Tuning a nanobody against a bacterial toxin-antitoxin protein

The target is a protein from Alphaproteobacteria, annotated as the cytotoxic translational repressor of a toxin-antitoxin stability system. The site of interest spans a helix near its N-terminus, a helix toward its C-terminus, and a neighboring strand and loops. The binder is a nanobody of 116 residues.

Target sequence: MHTVIETPAYLASAKDENVTEEERNEIVSFLASNPDAGDIMAGTGGARKLRFGGRGKGKSGGYRIITFYADEDIPVFLLDIYRKDTQANLSKAERNELRKILTALPQAWRESVSKQVKKLRSRK

Starting nanobody: QVQLVESGGGLVQPRGSLRLSCAASGFVSLIRFVSWYRQAPGKEREMVSTINLIKGTINYSDSVKGRFTISRDNAKNTVYLHMNSLKPEDTAVYYCNAAVYPLSPWGQGTQVTVSS

Structure prediction before any mutation:
Amino acid sequence: MHTVIETPAYLASAKDENVTEEERNEIVSFLASNPDAGDIMAGTGGARKLRFGGRGKGKSGGYRIITFYADEDIPVFLLDIYRKDTQANLSKAERNELRKILTALPQAWRESVSKQVKKLRSRK
Amino acid sequence: QVQLVESGGGLVQPRGSLRLSCAASGFVSLIRFVSWYRQAPGKEREMVSTINLIKGTINYSDSVKGRFTISRDNAKNTVYLHMNSLKPEDTAVYYCNAAVYPLSPWGQGTQVTVSS
């Protein structure tokens, strides 16, 4: 079971796509148990595209979820969500920019956790 | 890295208008959404308007619908908030926020004051 972080960009996209709270909970639960689900997006530094068919009623079809999972001590980050066929793939230039960000993310996360531990200890 | 700079705030009379700007620089191609938030003294920061830069979808909070319009100028990497029919209740620091993978940078804010 892994920690899953719904990033601000993911939450904005989910609201825009009218993803229900129930569907959001299903997605989080699935990725907490399957953190490496989906296919690696070449050139992005480890982002994955997951096809998720959390269909309720209607003709929503499936979702595409962009995730990042670097290591067992790093949460799964949910980066984006959109409905099938509603968004173009990232360009090579966009993938390269994302790679620069995602390559740095694991260390930034570990440093953030370390700072919080030091703050708690320095208070006695 | 994405940096955001807000401008266009100021003092305005009730029923007046202002146009705020949010200029973006850095890895601007990764920006998915730009949002305006505002924070009045002693209150929590609240969403005002959001634009999806990929799909063009726009949303407004109920408190500003029909009075505020969000728009973009891609050539300048700038998002605007045109505020009409301003009320004293609109007095706040207005912040621009961008949703960028995985970060969500904020600008420093611009003060809007509507005289009572």
């Amino acid at each position: 079971m892994h920690t899953v972080i719904e990033t601000p960009a993911y939450l904005a996209s989910a609201k825009d796509e009218n993803v229900t709270e129930e569907e959001r909970n299903e997605i989080v639960s699935f990725l907490a148990s399957n953190p490496d689900a989906g296919d690696i997006m070449a050139g992005t530094g480890g982002a994955r595209k997951l096809r998720f068919g959390g269909r309720g009623k209607g003709k929503s079809g499936g979702y595409r979820i962009i995730t990042f999972y670097a290591d067992e001590d790093i949460p799964v980050f949910l980066l984006d969500i959109y409905r099938k066929d509603t968004q173009a793939n990232l360009s090579k230039a966009e993938r390269n920019e994302l790679r620069k960000i995602l390559t740095a993310l694991p260390q930034a996360w570990r440093e953030s956790v370390s700072k919080q531990v030091k703050k708690l200890r320095s208070r006695k | 890295q994405v940096q955001l700079v807000e401008s266009g705030g100021g003092l305005v009379q009730p029923r007046g208008s202002l146009r705020l700007s949010c200029a973006a620089s850095g890895f601007v191609s990764l920006i998915r959404f730009v949002s305006w938030y505002r924070q009045a003294p002693g209150k929590e920061r609240e969403m005002v308007s959001t634009i999806n830069l990929i799909k063009g979808t726009i949303n407004y909070s109920d408190s500003v619908k029909g009075r505020f319009t969000i728009s973009r100028d891609n050539a300048k990497n700038t998002v605007y908030l045109h505020m009409n029919s301003l009320k004293p209740e609109d007095t706040a620091v207005y912040y621009c926020n961008a949703a960028v993978y995985p970060l969500s940078p904020w600008g420093q804010g611009t003060q809007v004051t509507v005289s009572s």

Residues are numbered sequentially along each chain, so the nanobody's positions do not follow a standard antibody scheme. Every structure and every shift in binding described here is computed, and none has been measured.

In the starting model, the nanobody's CDR1 loop touches both helices and reaches the target's D80 on the strand. CDR2 meets the target's D16, E17 and Q87, while CDR3 contacts the strand and both helices. Each mutant is made from the running best, initially the starting nanobody, and compared with it. Changes always refer to nanobody residues.

The first mutant, T57S in CDR2, is expected to leave affinity about the same. Threonine only grazes the target's D16, and so does serine, which suggests that the missing methyl group contributes little here. The change is not kept.

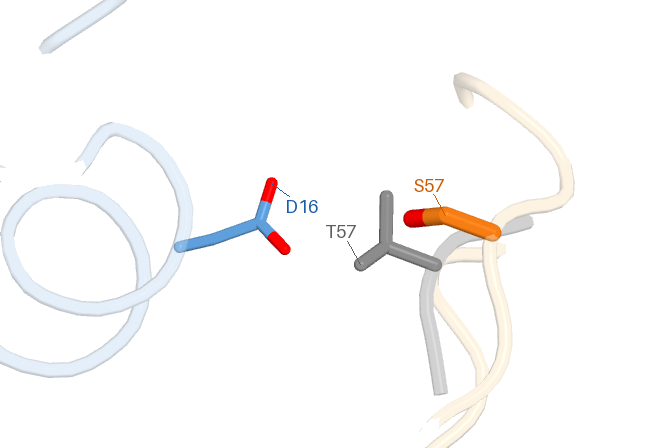
T57S beside the target's D16, with the old side chain in gray, the new one in orange and target residues in blue. In every panel, a dashed line is a polar contact in that particular model; only those that persist from model to model count as bonds in the text.

F33R, in CDR1, is expected to reduce affinity. The phenylalanine lies against A12, S13 and D16 on the target's N-terminal helix. Arginine might seem a natural partner for D16, but the mutant cannot be placed reliably on the target. A flexible, charged chain is probably a poor substitute for a flat ring on this surface.

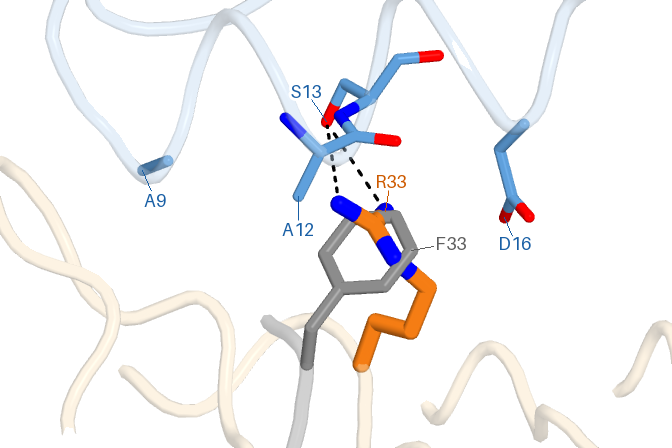
F33R with the target's A9, A12, S13 and D16.

Combining L30I and R32V in CDR1 with S104T in CDR3 brings a large expected reduction in affinity. In the running best, L30 rests against the target's E94, E97 and L98, R32 forms a salt bridge with D80, and S104 touches P8. The mutant has no dependable binding mode. Valine cannot make that salt bridge, a plausible cost, although the changes are not tested separately here.

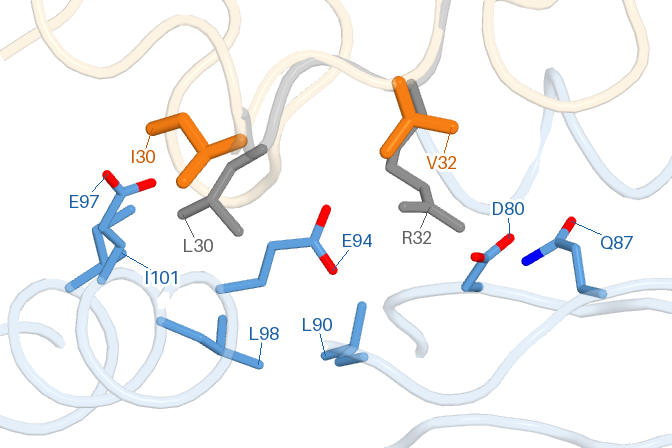
L30I and R32V laid onto the earlier design's pose, with the target's D80, Q87, L90, E94, E97, L98 and I101.

F33Y, Y101F and S104T together are expected to reduce affinity sharply. They add a hydroxyl to the ring lying on the N-terminal helix and a methyl group beside the target's P8. They also remove the hydroxyl from CDR3's Y101, which contacts the target's L79 and L98 and hydrogen-bonds to D80. Each change looks conservative, yet the modelled complex becomes too uncertain to show which matters.

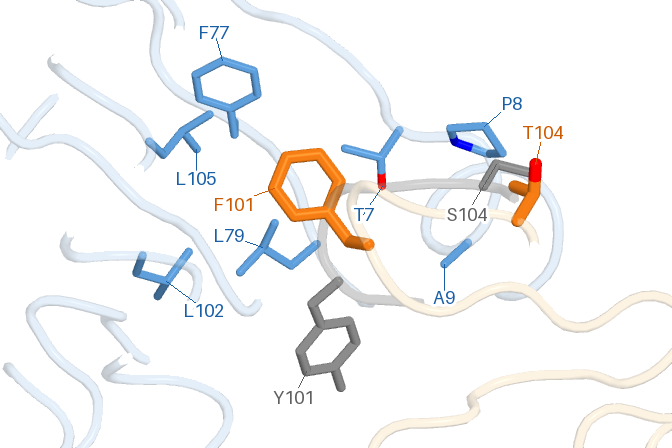
Y101F and S104T among the target's T7, P8, A9, F77, L79, L102 and L105.

S29N, in CDR1, is expected to enhance affinity greatly. Serine only brushes the target's E94, whereas asparagine lies against E94 and E97 and hydrogen-bonds to E97 through both side chain and backbone. Its neighbors gain too: the nanobody's F27 reaches the target's K100, and L30 adds contact with I101 and a backbone hydrogen bond to E97. The amide appears to seat the whole loop against the C-terminal helix. This mutant becomes the running best.

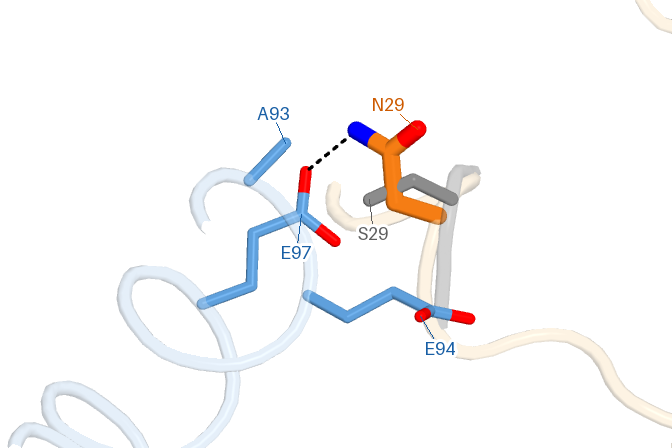
S29N next to the target's A93, E94 and E97.

With A99L in CDR3, affinity is expected to fall. Alanine touches the target's A9, while leucine covers P8 as well, and the nanobody's Y101 also gains contact with A9. However, its L30 loses the target's I101 and its I54 loses Q87. The extra bulk may nudge the nanobody enough to loosen other parts of the interface.

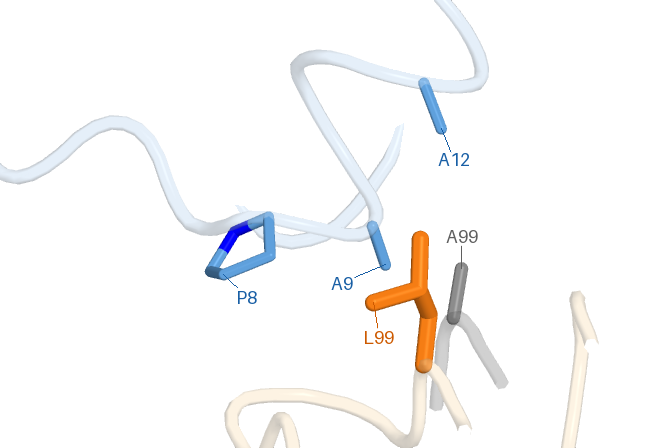
A99L facing the target's P8, A9 and A12.

A large reduction in affinity is expected from F33Q. The ring that covers the target's A12, S13 and D16 gives way to a flexible amide, and no convincing complex emerges. As with arginine, a polar chain seems unable to replace the ring's broad nonpolar face.

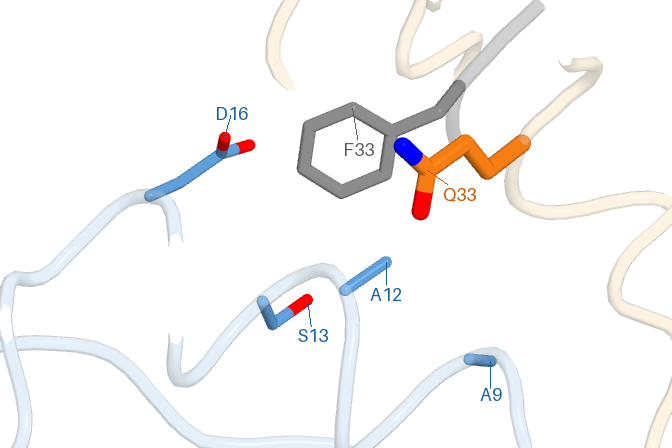
F33Q with the target's A9, A12, S13 and D16.

N52S, in CDR2, is expected to reduce affinity substantially. Asparagine hydrogen-bonds to the target's D16, but so does serine, so the contacts do not explain the drop.

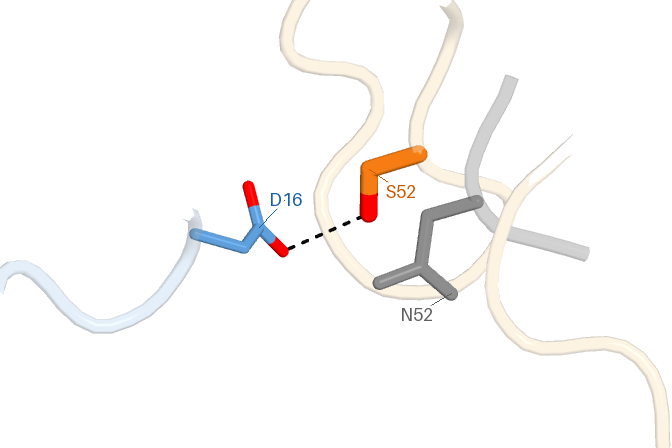
N52S beside the target's D16.

The mutant carrying L30Y, I54R and S104T has a much lower expected affinity. Tyrosine keeps most of leucine's contacts on the C-terminal helix but loses the target's L98. In CDR2, arginine retains isoleucine's contact with the target's Q87 and adds a salt bridge to E94 and a hydrogen bond to the backbone of A88. Threonine touches the target's P8 as serine does. The new polar links may not make up for a poorer fit near L98, but no single change can be blamed.

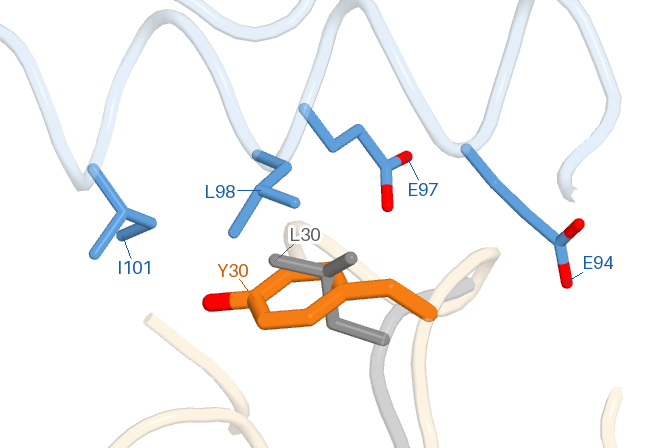
L30Y against the target's E94, E97, L98 and I101.

Making F27E, V28A and L30K together in CDR1 is expected to reduce affinity heavily. Beforehand, F27 and L30 cover the target's helix from E94 to I101, while V28 skims E97. None of the replacements holds a lasting contact, and the nanobody's N29 loses its hydrogen bonds to E97. The nanobody settles in a different position, with its M47 on the target's L11 and its N59 on K15. Putting charges in place of the loop's large nonpolar groups probably releases it from the helix.

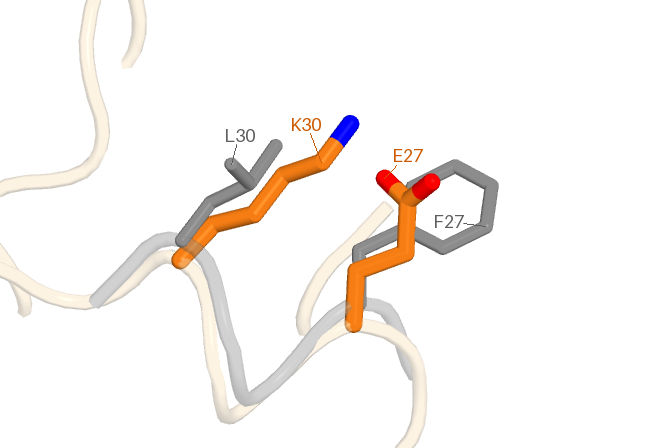
L30K and F27E, with the old binder laid onto the new pose and no target residue close enough to be drawn.

A99M is expected to reduce affinity by a wide margin. Alanine sits against the target's A9, and with methionine there the nanobody's placement becomes uncertain. Together with the leucine result, this suggests that enlarging position 99 on its own is hard to accommodate.

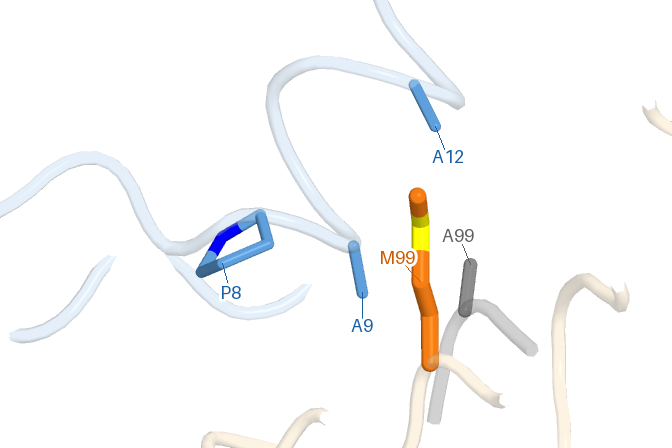
A99M facing the target's P8, A9 and A12.

For F27L, N29I and Y101H combined, the expected loss of affinity is large. The mutant removes the ring lying on the target's E97, K100 and I101, the amide bonded to E97, and the tyrosine spanning L79, D80 and L98. No trustworthy arrangement is found, and any of these losses could contribute.

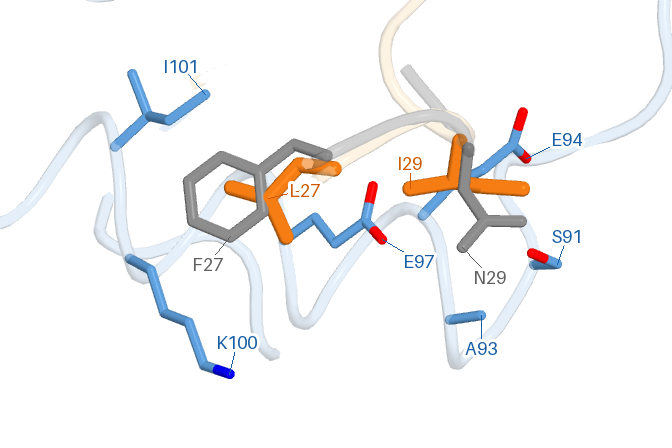
N29I and F27L laid onto the earlier design's pose, with the target's S91, A93, E94, E97, K100 and I101.

N29H is expected to reduce affinity markedly. Histidine still touches the target's E94 but makes none of asparagine's hydrogen bonds to E97. The nanobody's L30 also loses its backbone bond to E97 and its contact with I101, and R32 loses a salt bridge to E94. Being polar is apparently not enough here, as asparagine's size and geometry seem to matter.

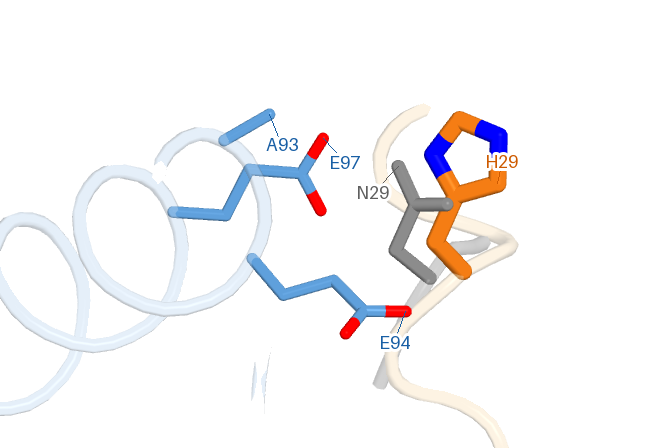
N29H next to the target's A93, E94 and E97.

K55R in CDR2, with A99L and P102F in CDR3, is expected to enhance affinity. Lysine forms salt bridges with the target's D16 and E17, whereas arginine keeps only E17 and lies along it. Leucine again covers the target's P8 and A9, and phenylalanine extends proline's contacts with T7 and I101 to L105. The nanobody's Y101 trades its contact with D80 for a backbone-to-backbone hydrogen bond with A9. Its R32 and T57 settle against the target's A9 and D16 respectively, while S104 leaves P8.

Since A99L alone is expected to lower affinity, either its companions outweigh it or they reshape CDR3 so that it fits. All three changes enter the running best.

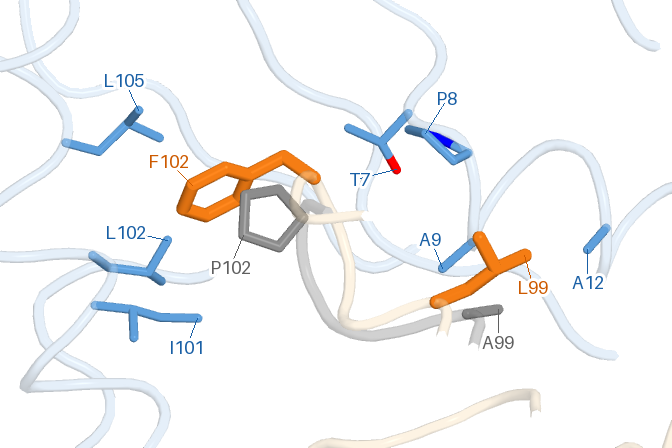
P102F and A99L with the target's T7, P8, A9, A12, I101, L102 and L105.

Y101F, now by itself, is expected to reduce affinity. Phenylalanine keeps the contacts with the target's L79 and L98 and the backbone bond with A9. The backbone bond to T7 disappears, however, and the nanobody's I54 loses Q87. Tyrosine no longer bonds to D80 in the running best, so its hydroxyl may help indirectly, by positioning the loop.

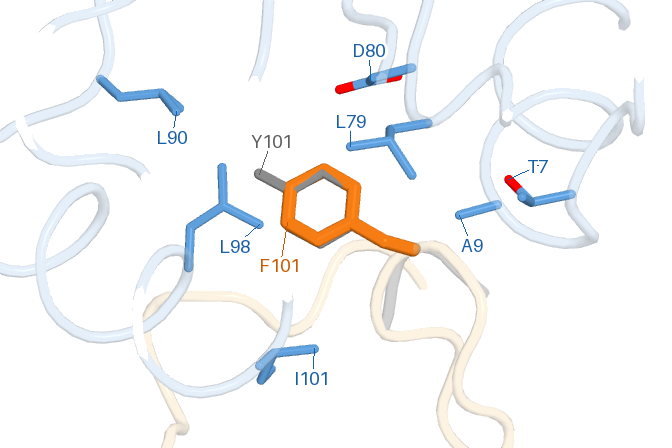
Y101F among the target's T7, A9, L79, D80, L90, L98 and I101.

An enhancement in affinity is expected from L30I alone. Isoleucine touches the same target residues as leucine, namely E94, E97, L98 and I101, and restores the backbone hydrogen bond to E97 that leucine has by now lost. The nanobody's L103 also gains contact with I101. Branching closer to the backbone may hold CDR1 in a better shape, a benefit that the earlier combination with R32V and S104T could have masked. L30I joins the running best.

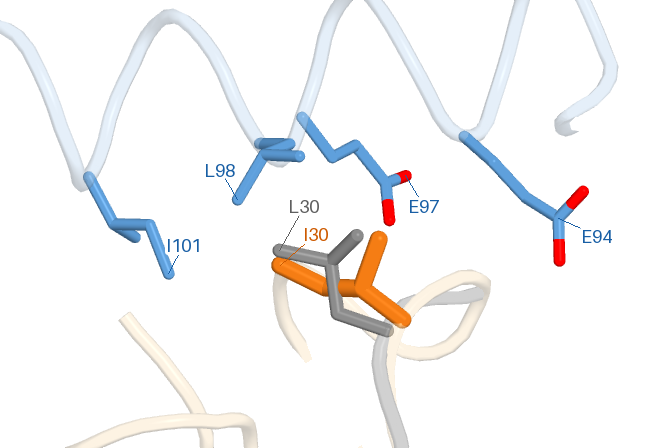
L30I against the target's E94, E97, L98 and I101.

R55G, F102M and L103V together are expected to reduce affinity. Glycine gives up the salt bridge to the target's E17. Methionine keeps T7 and I101 but loses phenylalanine's contacts with L102 and L105, and valine falls short of I101. Each change removes something, so the cost may be shared.

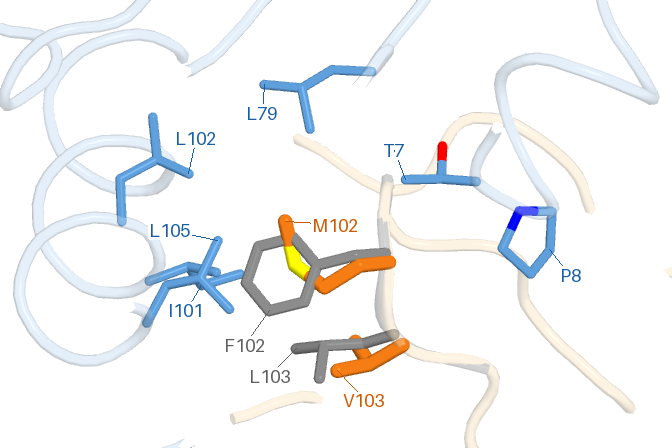
F102M and L103V with the target's T7, P8, L79, I101, L102 and L105.

With F27R, expected affinity drops steeply. Arginine forms a salt bridge with the target's E97 and a hydrogen bond to its backbone, but gives up the ring's contacts with K100 and I101. The nanobody's N29 loses its hold on E97, so the arginine may be competing for the same partner. New links from the nanobody's R55 to the target's S13, D80 and I81 evidently do not compensate.

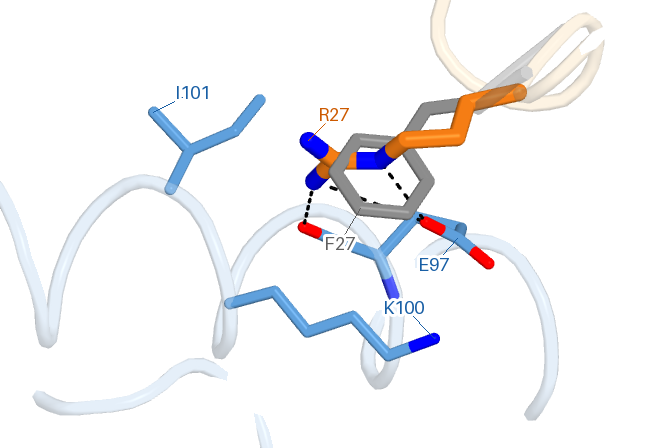
F27R beside the target's E97, K100 and I101.

The best design overall carries S29N, L30I, K55R, A99L and P102F. Its interface is modelled with confidence, and its affinity is expected to be far higher than the starting nanobody's.

Final nanobody: QVQLVESGGGLVQPRGSLRLSCAASGFVNIIRFVSWYRQAPGKEREMVSTINLIRGTINYSDSVKGRFTISRDNAKNTVYLHMNSLKPEDTAVYYCNALVYFLSPWGQGTQVTVSS

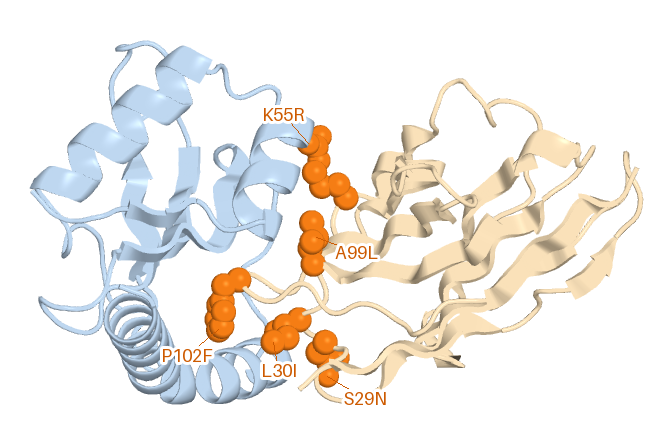
The whole final complex, with the target in pale blue, the nanobody in pale orange and the side chains that differ from the start as orange spheres.

On the target's C-terminal helix, the predictions favor nonpolar cover combined with well-placed hydrogen bonds. That means phenylalanine at nanobody position 27 over K100 and I101, asparagine at 29 bonded to E97, and isoleucine at 30 reaching L98. In CDR3, they favor tyrosine at 101 against the target's L79 and L98. Large nonpolar residues at 102 and 103 appear to suit the patch around the target's I101, though the evidence comes from combined changes.

On the N-terminal helix, the predictions favor phenylalanine at nanobody position 33 and asparagine at 52, the latter bonded to the target's D16. The best design also pairs its R32 with the target's D80 and E94, and its R55 with E17, although neither arginine is tested alone. The predictions argue against replacing the rings at 27 and 33 with charged or polar chains, disturbing the bonds from N29 to the target's E97, or enlarging position 99 in isolation. Acidic as much of this site is, a new salt bridge is not predicted to repay the loss of a well-fitting nonpolar contact.